Researcher: The surface this nanobody covers is a patch of helices and loops on the RCK C-terminal domain of YpAngola_A3793, a putative Yersinia pestis transport protein.

The target is: AFDSSYGQNRELLQTMNVAVRNPNLHGLSVQDVPLLNSDEVVCSRLKRGDLLMVPMPATVIEIGDYLHLVGQRDALEKVRLVVGE

The starting binder is: EVQLVESGGGVVQPGGSLRLSCAASGFTISNYDMYWYRQAAGIERELIASIYIGDITFYVKSVKGRFTISRDNSENTMYLQMNSLRAEDTGLYYCAKYAPPSPGRRPLSGRRKKYWGQGTLVTVSS

This is the structural model for those sequences.
Amino acid sequence: AFDSSYGQNRELLQTMNVAVRNPNLHGLSVQDVPLLNSDEVVCSRLKRGDLLMVPMPATVIEIGDYLHLVGQRDALEKVRLVVGE
Amino acid sequence: EVQLVESGGGVVQPGGSLRLSCAASGFTISNYDMYWYRQAAGIERELIASIYIGDITFYVKSVKGRFTISRDNSENTMYLQMNSLRAEDTGLYYCAKYAPPSPGRRPLSGRRKKYWGQGTLVTVSS
Repeated sequence: AFDSSYGQNRELLQTMNVAVRNPNLHGLSVQDVPLLNSDEVVCSRLKRGDLLMVPMPATVIEIGDYLHLVGQRDALEKVRLVVGE
Repeated sequence: EVQLVESGGGVVQPGGSLRLSCAASGFTISNYDMYWYRQAAGIERELIASIYIGDITFYVKSVKGRFTISRDNSENTMYLQMNSLRAEDTGLYYCAKYAPPSPGRRPLSGRRKKYWGQGTLVTVSS
């Protein structure tokens, strides 16, 4: 067997925190935003002011929320561009 | 009044291609995130593709690499190019958008009103 120590980006999960600034997402639930509910990205935490929560599929997103995202780098970059910075 | 009209469905053989159109009226398509859904018999509508402001696109795994969402702002029309069609792609295809957000009103139910077209039927059969 050959050495398998090389990095496999498709298997490496990264994290990103994104502020919700896209007004088209305000009032949608996590399940209604496909970028946040896919095989490539999961939203693990939602911070609203001082409140930190684990979002459920029905959790409603608001402008100003911070989303903690876990996923592959290319997918996370798409989410950042759509959701905000 | 917001209207969405899908067209371009038909009968094709597996491996074939179709291009669907979603003609929009009552709003400017480039100002909104837009979505394609499909519905097979006996199953709830499922999201398959979306296009966001800035033309950033998203595809579900089952169609990624085969379907392409785009829009022509001068025609106020969204498209779905479907290549390498499979029998499992058979269904009624809908375009959709959400109503504008209303941030001053409570409660936030998480279910903003969604506008749908009437759908266009795609049948993939050998």

Modeller: All structures and binding changes here are computational predictions, not observations. Numbering runs sequentially along each chain, without an antibody scheme. Each design is compared with the parent sequence, the best so far, and only improvements carry forward.

Researcher: Binder Asp33 rests against target Asn24, while Gly110 grazes target Gly27 and Val60. Does Asp33→Ser + Gly110→Thr bind more tightly than the parent sequence?

Modeller: No, the prediction is probably less tightly. Ser33 only brushes Asn24, Thr110 has no steady partner, and binder Arg106 loses its salt bridge to target Glu62. Either substitution could be responsible.

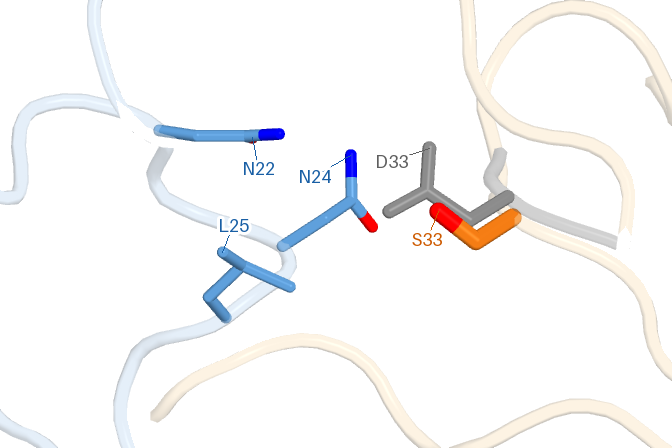
Asp33→Ser near target Asn22, Asn24 and Leu25, with the old side chain gray, the new orange and target residues blue. Here and below, any dashes link polar atoms that lie close in one sampled model; a bond that most other predictions lack is treated as absent in the text.

Researcher: In the binder's CDR3 loop, Tyr98 lies against target Leu28. Does Tyr98→Asp tighten or loosen the modelled complex?

Modeller: It loosens it. Asp98 still reaches Leu28, but a small charged group likely suits that leucine poorly, and target Asp32 may repel it.

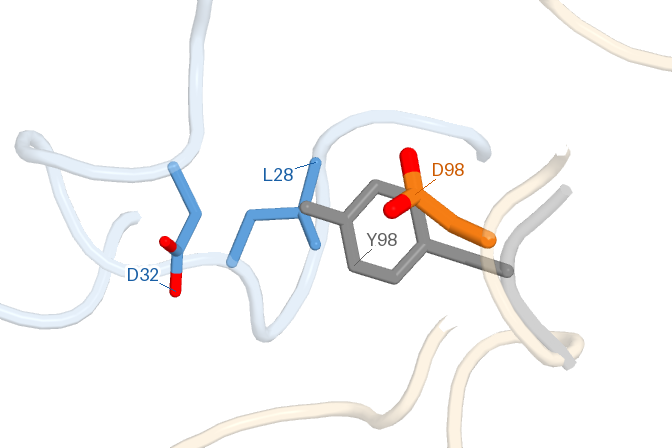
Tyr98→Asp beside target Leu28 and Asp32.

Researcher: CDR3's Pro103 has no stable contact, and Arg111 skims target Gln31 and Asp32. Before I order Pro103→Tyr + Arg111→Thr, does it hurt binding?

Modeller: No, it's predicted to be essentially neutral. Tyr103 meets target His26, and binder Thr111 and Tyr98 hydrogen-bond to Asp32, without evident benefit.

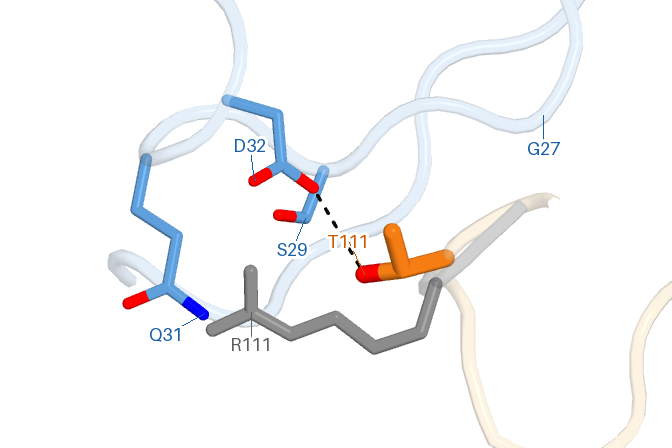
Arg111→Thr near target Ser29, Gln31 and Asp32.

Researcher: CDR1's Asn31 grazes target Asn24, and CDR2's Phe58 covers target Pro34 and Leu35. True or false: Asn31→Thr + Phe58→Tyr would boost affinity.

Modeller: False; computed affinity stays level. Thr31's backbone hydrogen-bonds to Asn24, and Tyr58 adds target Ser38. Both rings probably do much the same job.

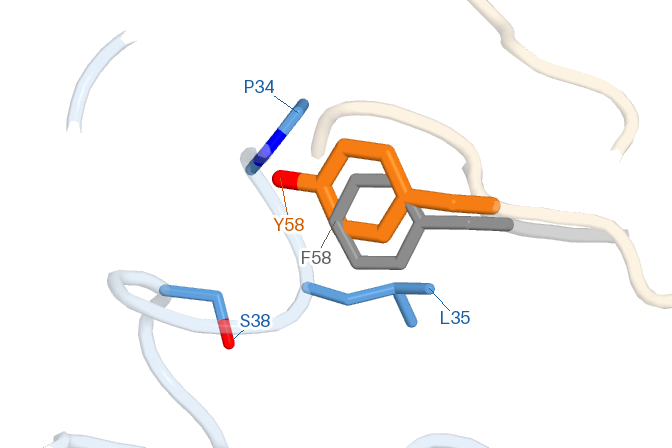
Phe58→Tyr with target Pro34, Leu35 and Ser38.

Researcher: Binder Asn31 skims target Asn24, and CDR3's Pro101 sits against target Pro23 and His26. Does Asn31→Ser + Pro101→Val tend to improve or spoil binding?

Modeller: It seems to do neither in the model. Ser31 still skims Asn24, and Val101 only brushes His26, suggesting the proline's packing is dispensable or compensated elsewhere.

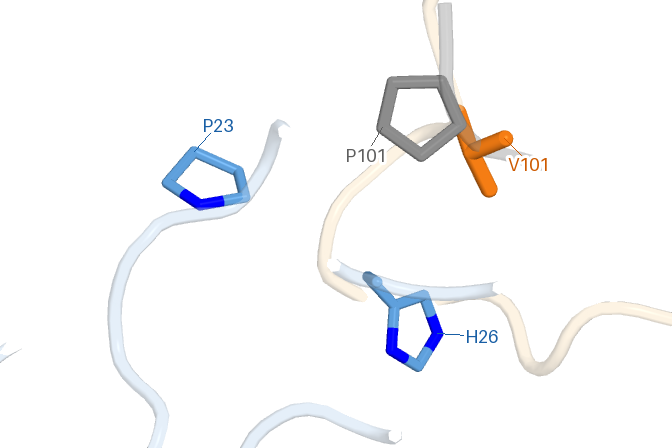
Pro101→Val beside target Pro23 and His26.

Researcher: Binder Pro103 lacks a steady partner. Is Pro103→Thr a gain-of-affinity substitution?

Modeller: No, predicted affinity is unchanged, plausibly because threonine finds no partner either. Binder Lys64 loses its salt bridge to target Glu40 at no apparent cost.

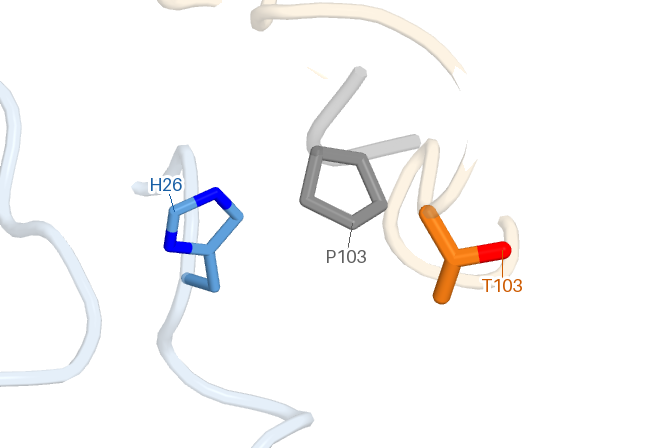
Pro103→Thr near target His26.

Researcher: In CDR2, Ser50 just reaches target Pro34, and Ile53 grazes target Asn24. Does Ser50→Trp + Ile53→Gln bind more tightly than the parent sequence?

Modeller: No, less tightly, by prediction. Trp50 meets Pro34 and Gln53 hydrogen-bonds to Asn24, but binder Phe58 loses Pro34 and the Lys64 salt bridge goes. Tryptophan may crowd its neighbour, though neither substitution is isolated.

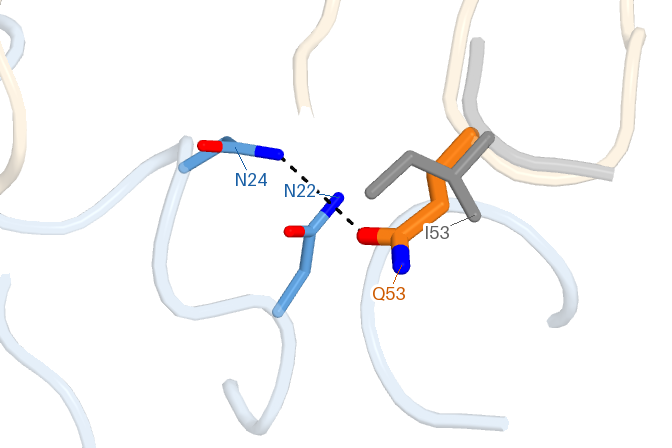
Ile53→Gln near target Asn22 and Asn24.

Researcher: CDR3's Arg106 forms a salt bridge with target Glu62. Does Arg106→Tyr tighten or loosen the complex?

Modeller: Neither; modelled binding is unchanged. Tyr106 settles against target His26 and Gly27, perhaps making up for the lost charge pair.

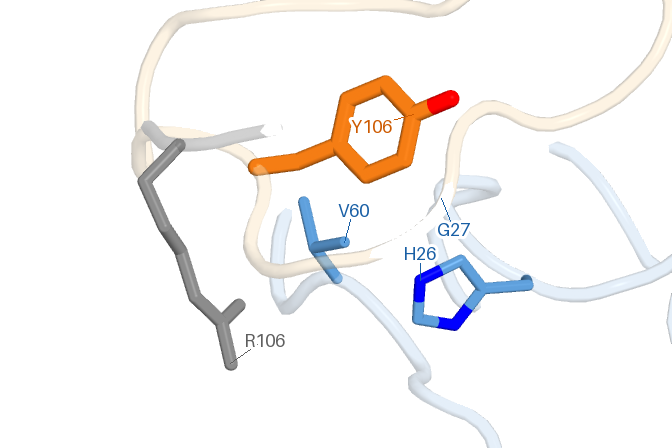
Arg106→Tyr near target His26, Gly27 and Val60, with the old binder overlaid on the new pose.

Researcher: Binder Tyr98 contacts target Leu28, and Arg111 skims target Gln31 and Asp32. Before I order Tyr98→Asp + Arg111→Pro, does it hurt?

Modeller: Yes, predicted binding suffers. Asp98 keeps Leu28, while Pro111 brushes target Gly27, Ser29 and Asp32. The aspartate, unfavorable alone, could explain this.

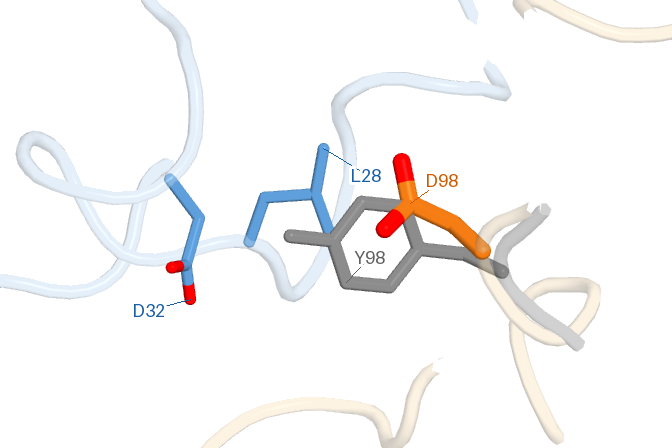
Tyr98→Asp with target Leu28 and Asp32.

Researcher: CDR3's Arg112 hydrogen-bonds to the target backbone at Asn24 and His26 and lies along Gly27 and Leu28. Binder Gly110 grazes target Gly27 and Val60. True or false: Gly110→Thr + Arg112→Asn would boost affinity.

Modeller: False; expected affinity falls sharply, and the binder can no longer be placed reliably. The earlier Thr110 design fares less badly, which points toward the lost arginine: asparagine is probably too short to replace it.

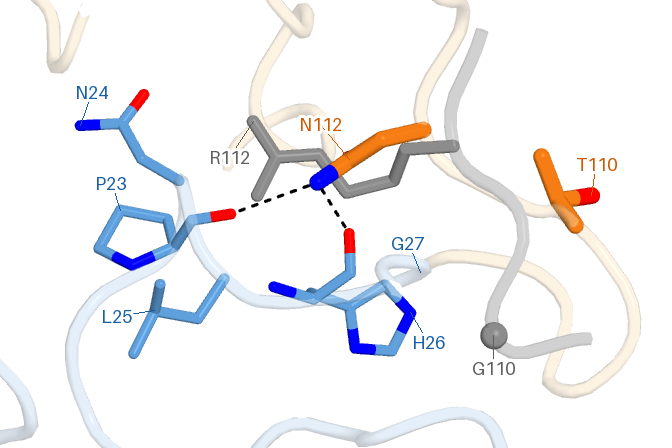
Gly110→Thr + Arg112→Asn near target Asn24, His26 and Gly27, with the old binder overlaid on the new pose.

Researcher: Binder Ile53 brushes target Asn24, and Pro103 holds nothing steadily. Does Ile53→Asn + Pro103→Val tend to improve or spoil binding?

Modeller: It tends to improve predicted binding, so both enter the parent sequence. Asn53 has no stable contact, while Val103 meets target Pro23 and His26. Binder Arg105 and Pro107 also gain contacts, so CDR3 may sit better, but the credit cannot be divided.

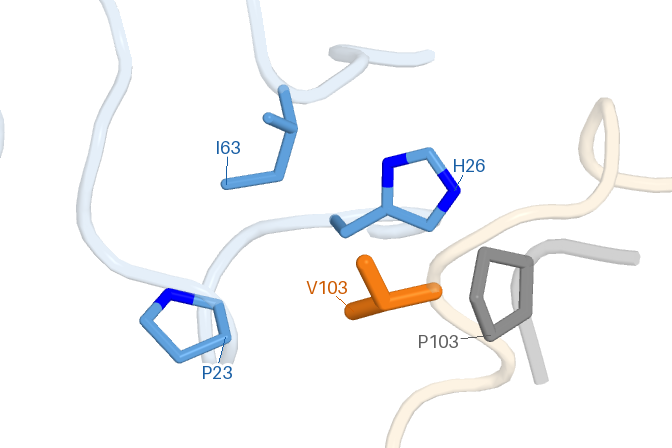
Pro103→Val near target Pro23, His26 and Ile63.

Researcher: Binder Phe58 now touches target Pro34, Leu35 and Ser38. Is Phe58→Trp a gain-of-affinity substitution?

Modeller: Yes, computed affinity improves slightly, and Trp58 carries forward. Its larger ring may cover Pro34 and Leu35 better, though the Ser38 contact goes and binder Val103 leaves target His26.

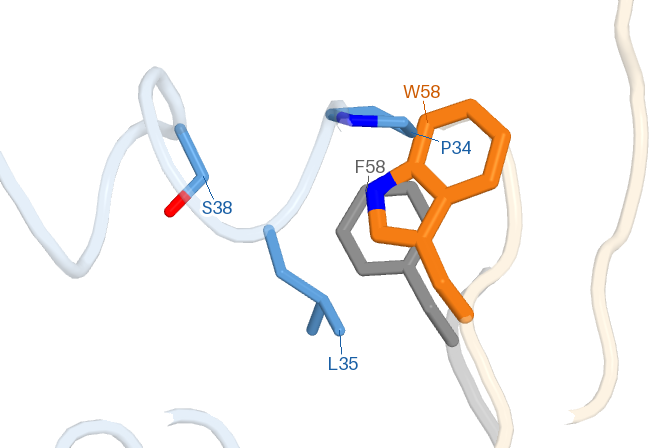
Phe58→Trp beside target Pro34, Leu35 and Ser38.

Researcher: Binder Val103 now has no steady contact. Does Val103→Ile bind more tightly than the parent sequence?

Modeller: No, just as tightly in the model. Ile103 reaches target Pro23 and His26, but as with tyrosine, contact from here seems insufficient for a gain.

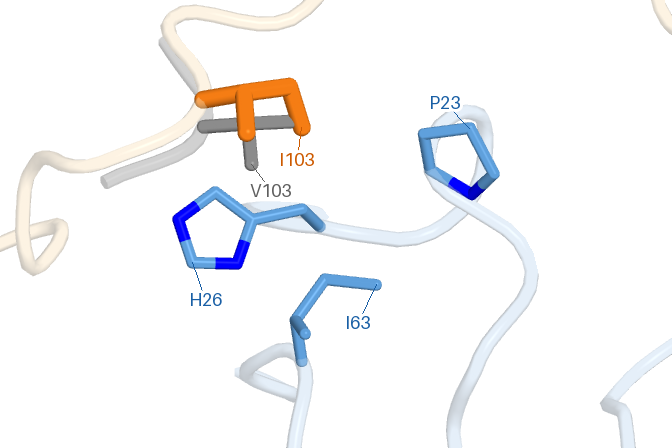
Val103→Ile near target Pro23, His26 and Ile63.

Researcher: CDR1's Tyr35 lightly touches target Leu28. Does Tyr35→Ile tighten or loosen the complex?

Modeller: Neither; modelled binding holds level. Ile35 makes no lasting contact, and there is probably little to lose.

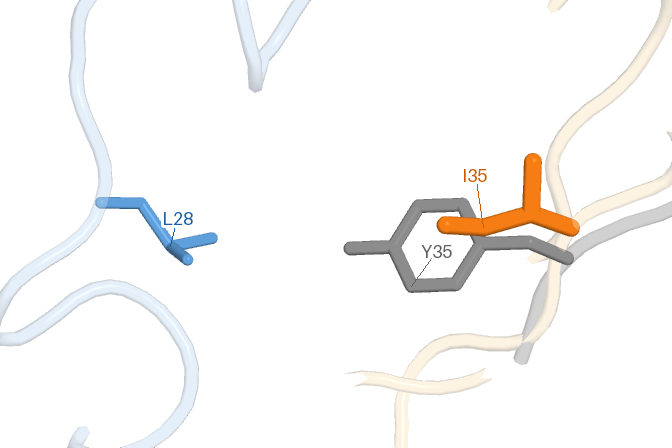
Tyr35→Ile near target Leu28.

Researcher: Binder Asp33 now hydrogen-bonds to target Asn22 and rests on Asn24, while binder Pro101 contacts target Pro23 and His26. Before I order Asp33→Phe + Pro101→Ala, does it hurt?

Modeller: No, it helps predicted binding greatly, and both join the parent sequence. Phe33 nestles among target Asn24, Leu25, Leu28 and Val82, and Ala101 keeps His26. Binder Tyr35 and Asn53 gain hydrogen bonds. Replacing a charge with a ring in this largely hydrophobic patch is the likeliest explanation, although alanine may contribute.

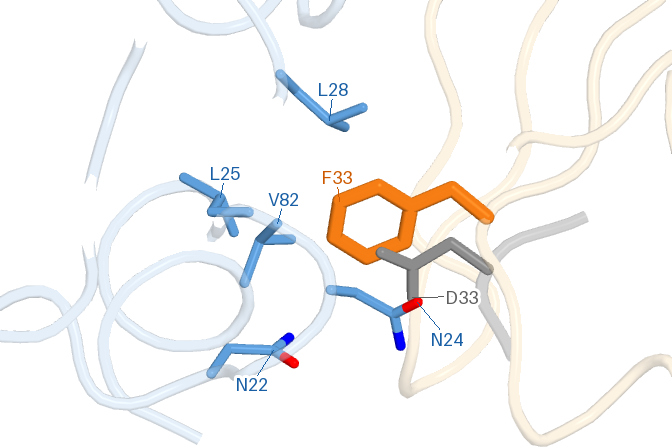
Asp33→Phe among target Asn24, Leu25, Leu28 and Val82.

Researcher: CDR1's Tyr32 grazes target Asn24, and CDR2's Gly54 has no stable partner. True or false: Tyr32→Asn + Gly54→Phe would boost affinity.

Modeller: False; predicted affinity stays level. Asn32 still grazes Asn24, and Phe54 lies against target Leu81 and Glu85. The contacts don't explain why nothing is gained.

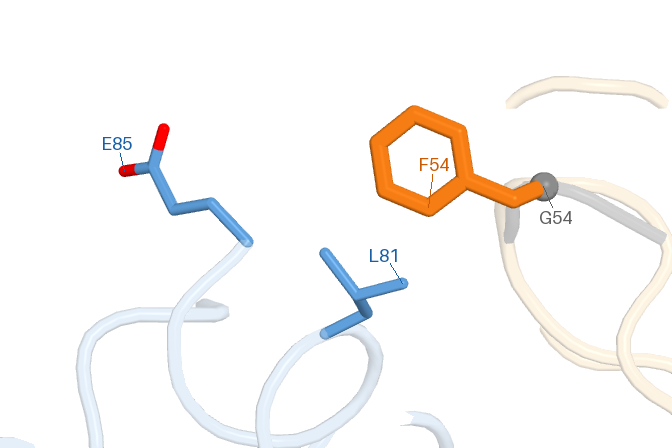
Gly54→Phe beside target Leu81 and Glu85.

Researcher: Binder Asn53 now hydrogen-bonds to target Asn22 and the Leu81 backbone, while binder Trp58 covers target Pro34 and Leu35. Does Asn53→Leu + Trp58→Phe tend to improve or spoil binding?

Modeller: It tends to spoil computed binding. Phe58 keeps both contacts, but Leu53 merely brushes target Asn22 and Asn24. The ring swap alone makes only a slight difference earlier, so the lost hydrogen bonds probably matter too.

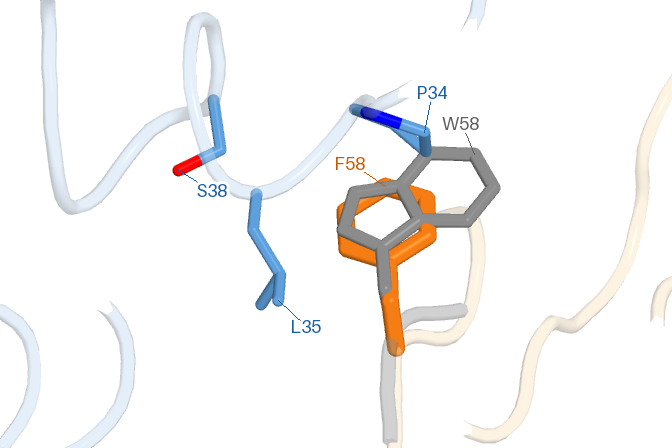
Trp58→Phe with target Pro34, Leu35 and Ser38.

Researcher: Which design ranks highest overall?

Modeller: The one carrying Asp33→Phe + Ile53→Asn + Phe58→Trp + Pro101→Ala + Pro103→Val. It is predicted to bind far better than the start, with a confidently modelled interface.

Its sequence is: EVQLVESGGGVVQPGGSLRLSCAASGFTISNYFMYWYRQAAGIERELIASIYNGDITWYVKSVKGRFTISRDNSENTMYLQMNSLRAEDTGLYYCAKYAPASVGRRPLSGRRKKYWGQGTLVTVSS

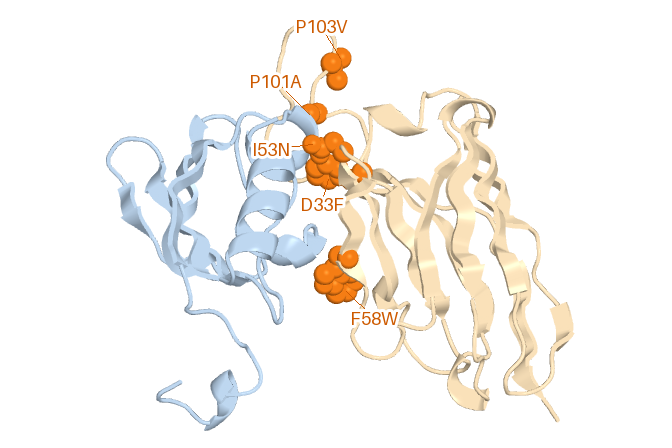
The final complex, with the target pale blue, the binder pale orange and side chains that differ from the start as orange spheres.

Researcher: What does this target want from a binder?

Modeller: The predictions favor aromatic rings on its hydrophobic patches: Phe33 against target Leu25, Leu28 and Val82, Tyr98 against target Leu28, and a ring at 58, tryptophan by a little, over target Pro34 and Leu35. Binder Leu47, Tyr52 and Ile56 add packing, though no design varies them.

They also favor well-placed hydrogen bonds, from a long Arg112 reaching the target backbone at Asn24 and His26, and a small polar Asn53 beside target Asn22. Binder positions 31, 101, 103 and 106 look tolerant, and extra contacts alone often bring nothing.

The predictions argue against aspartate at 98 and, less certainly because the substitutions come paired, against shortening Arg112, a small polar residue at 33, leucine at 53 or tryptophan at 50.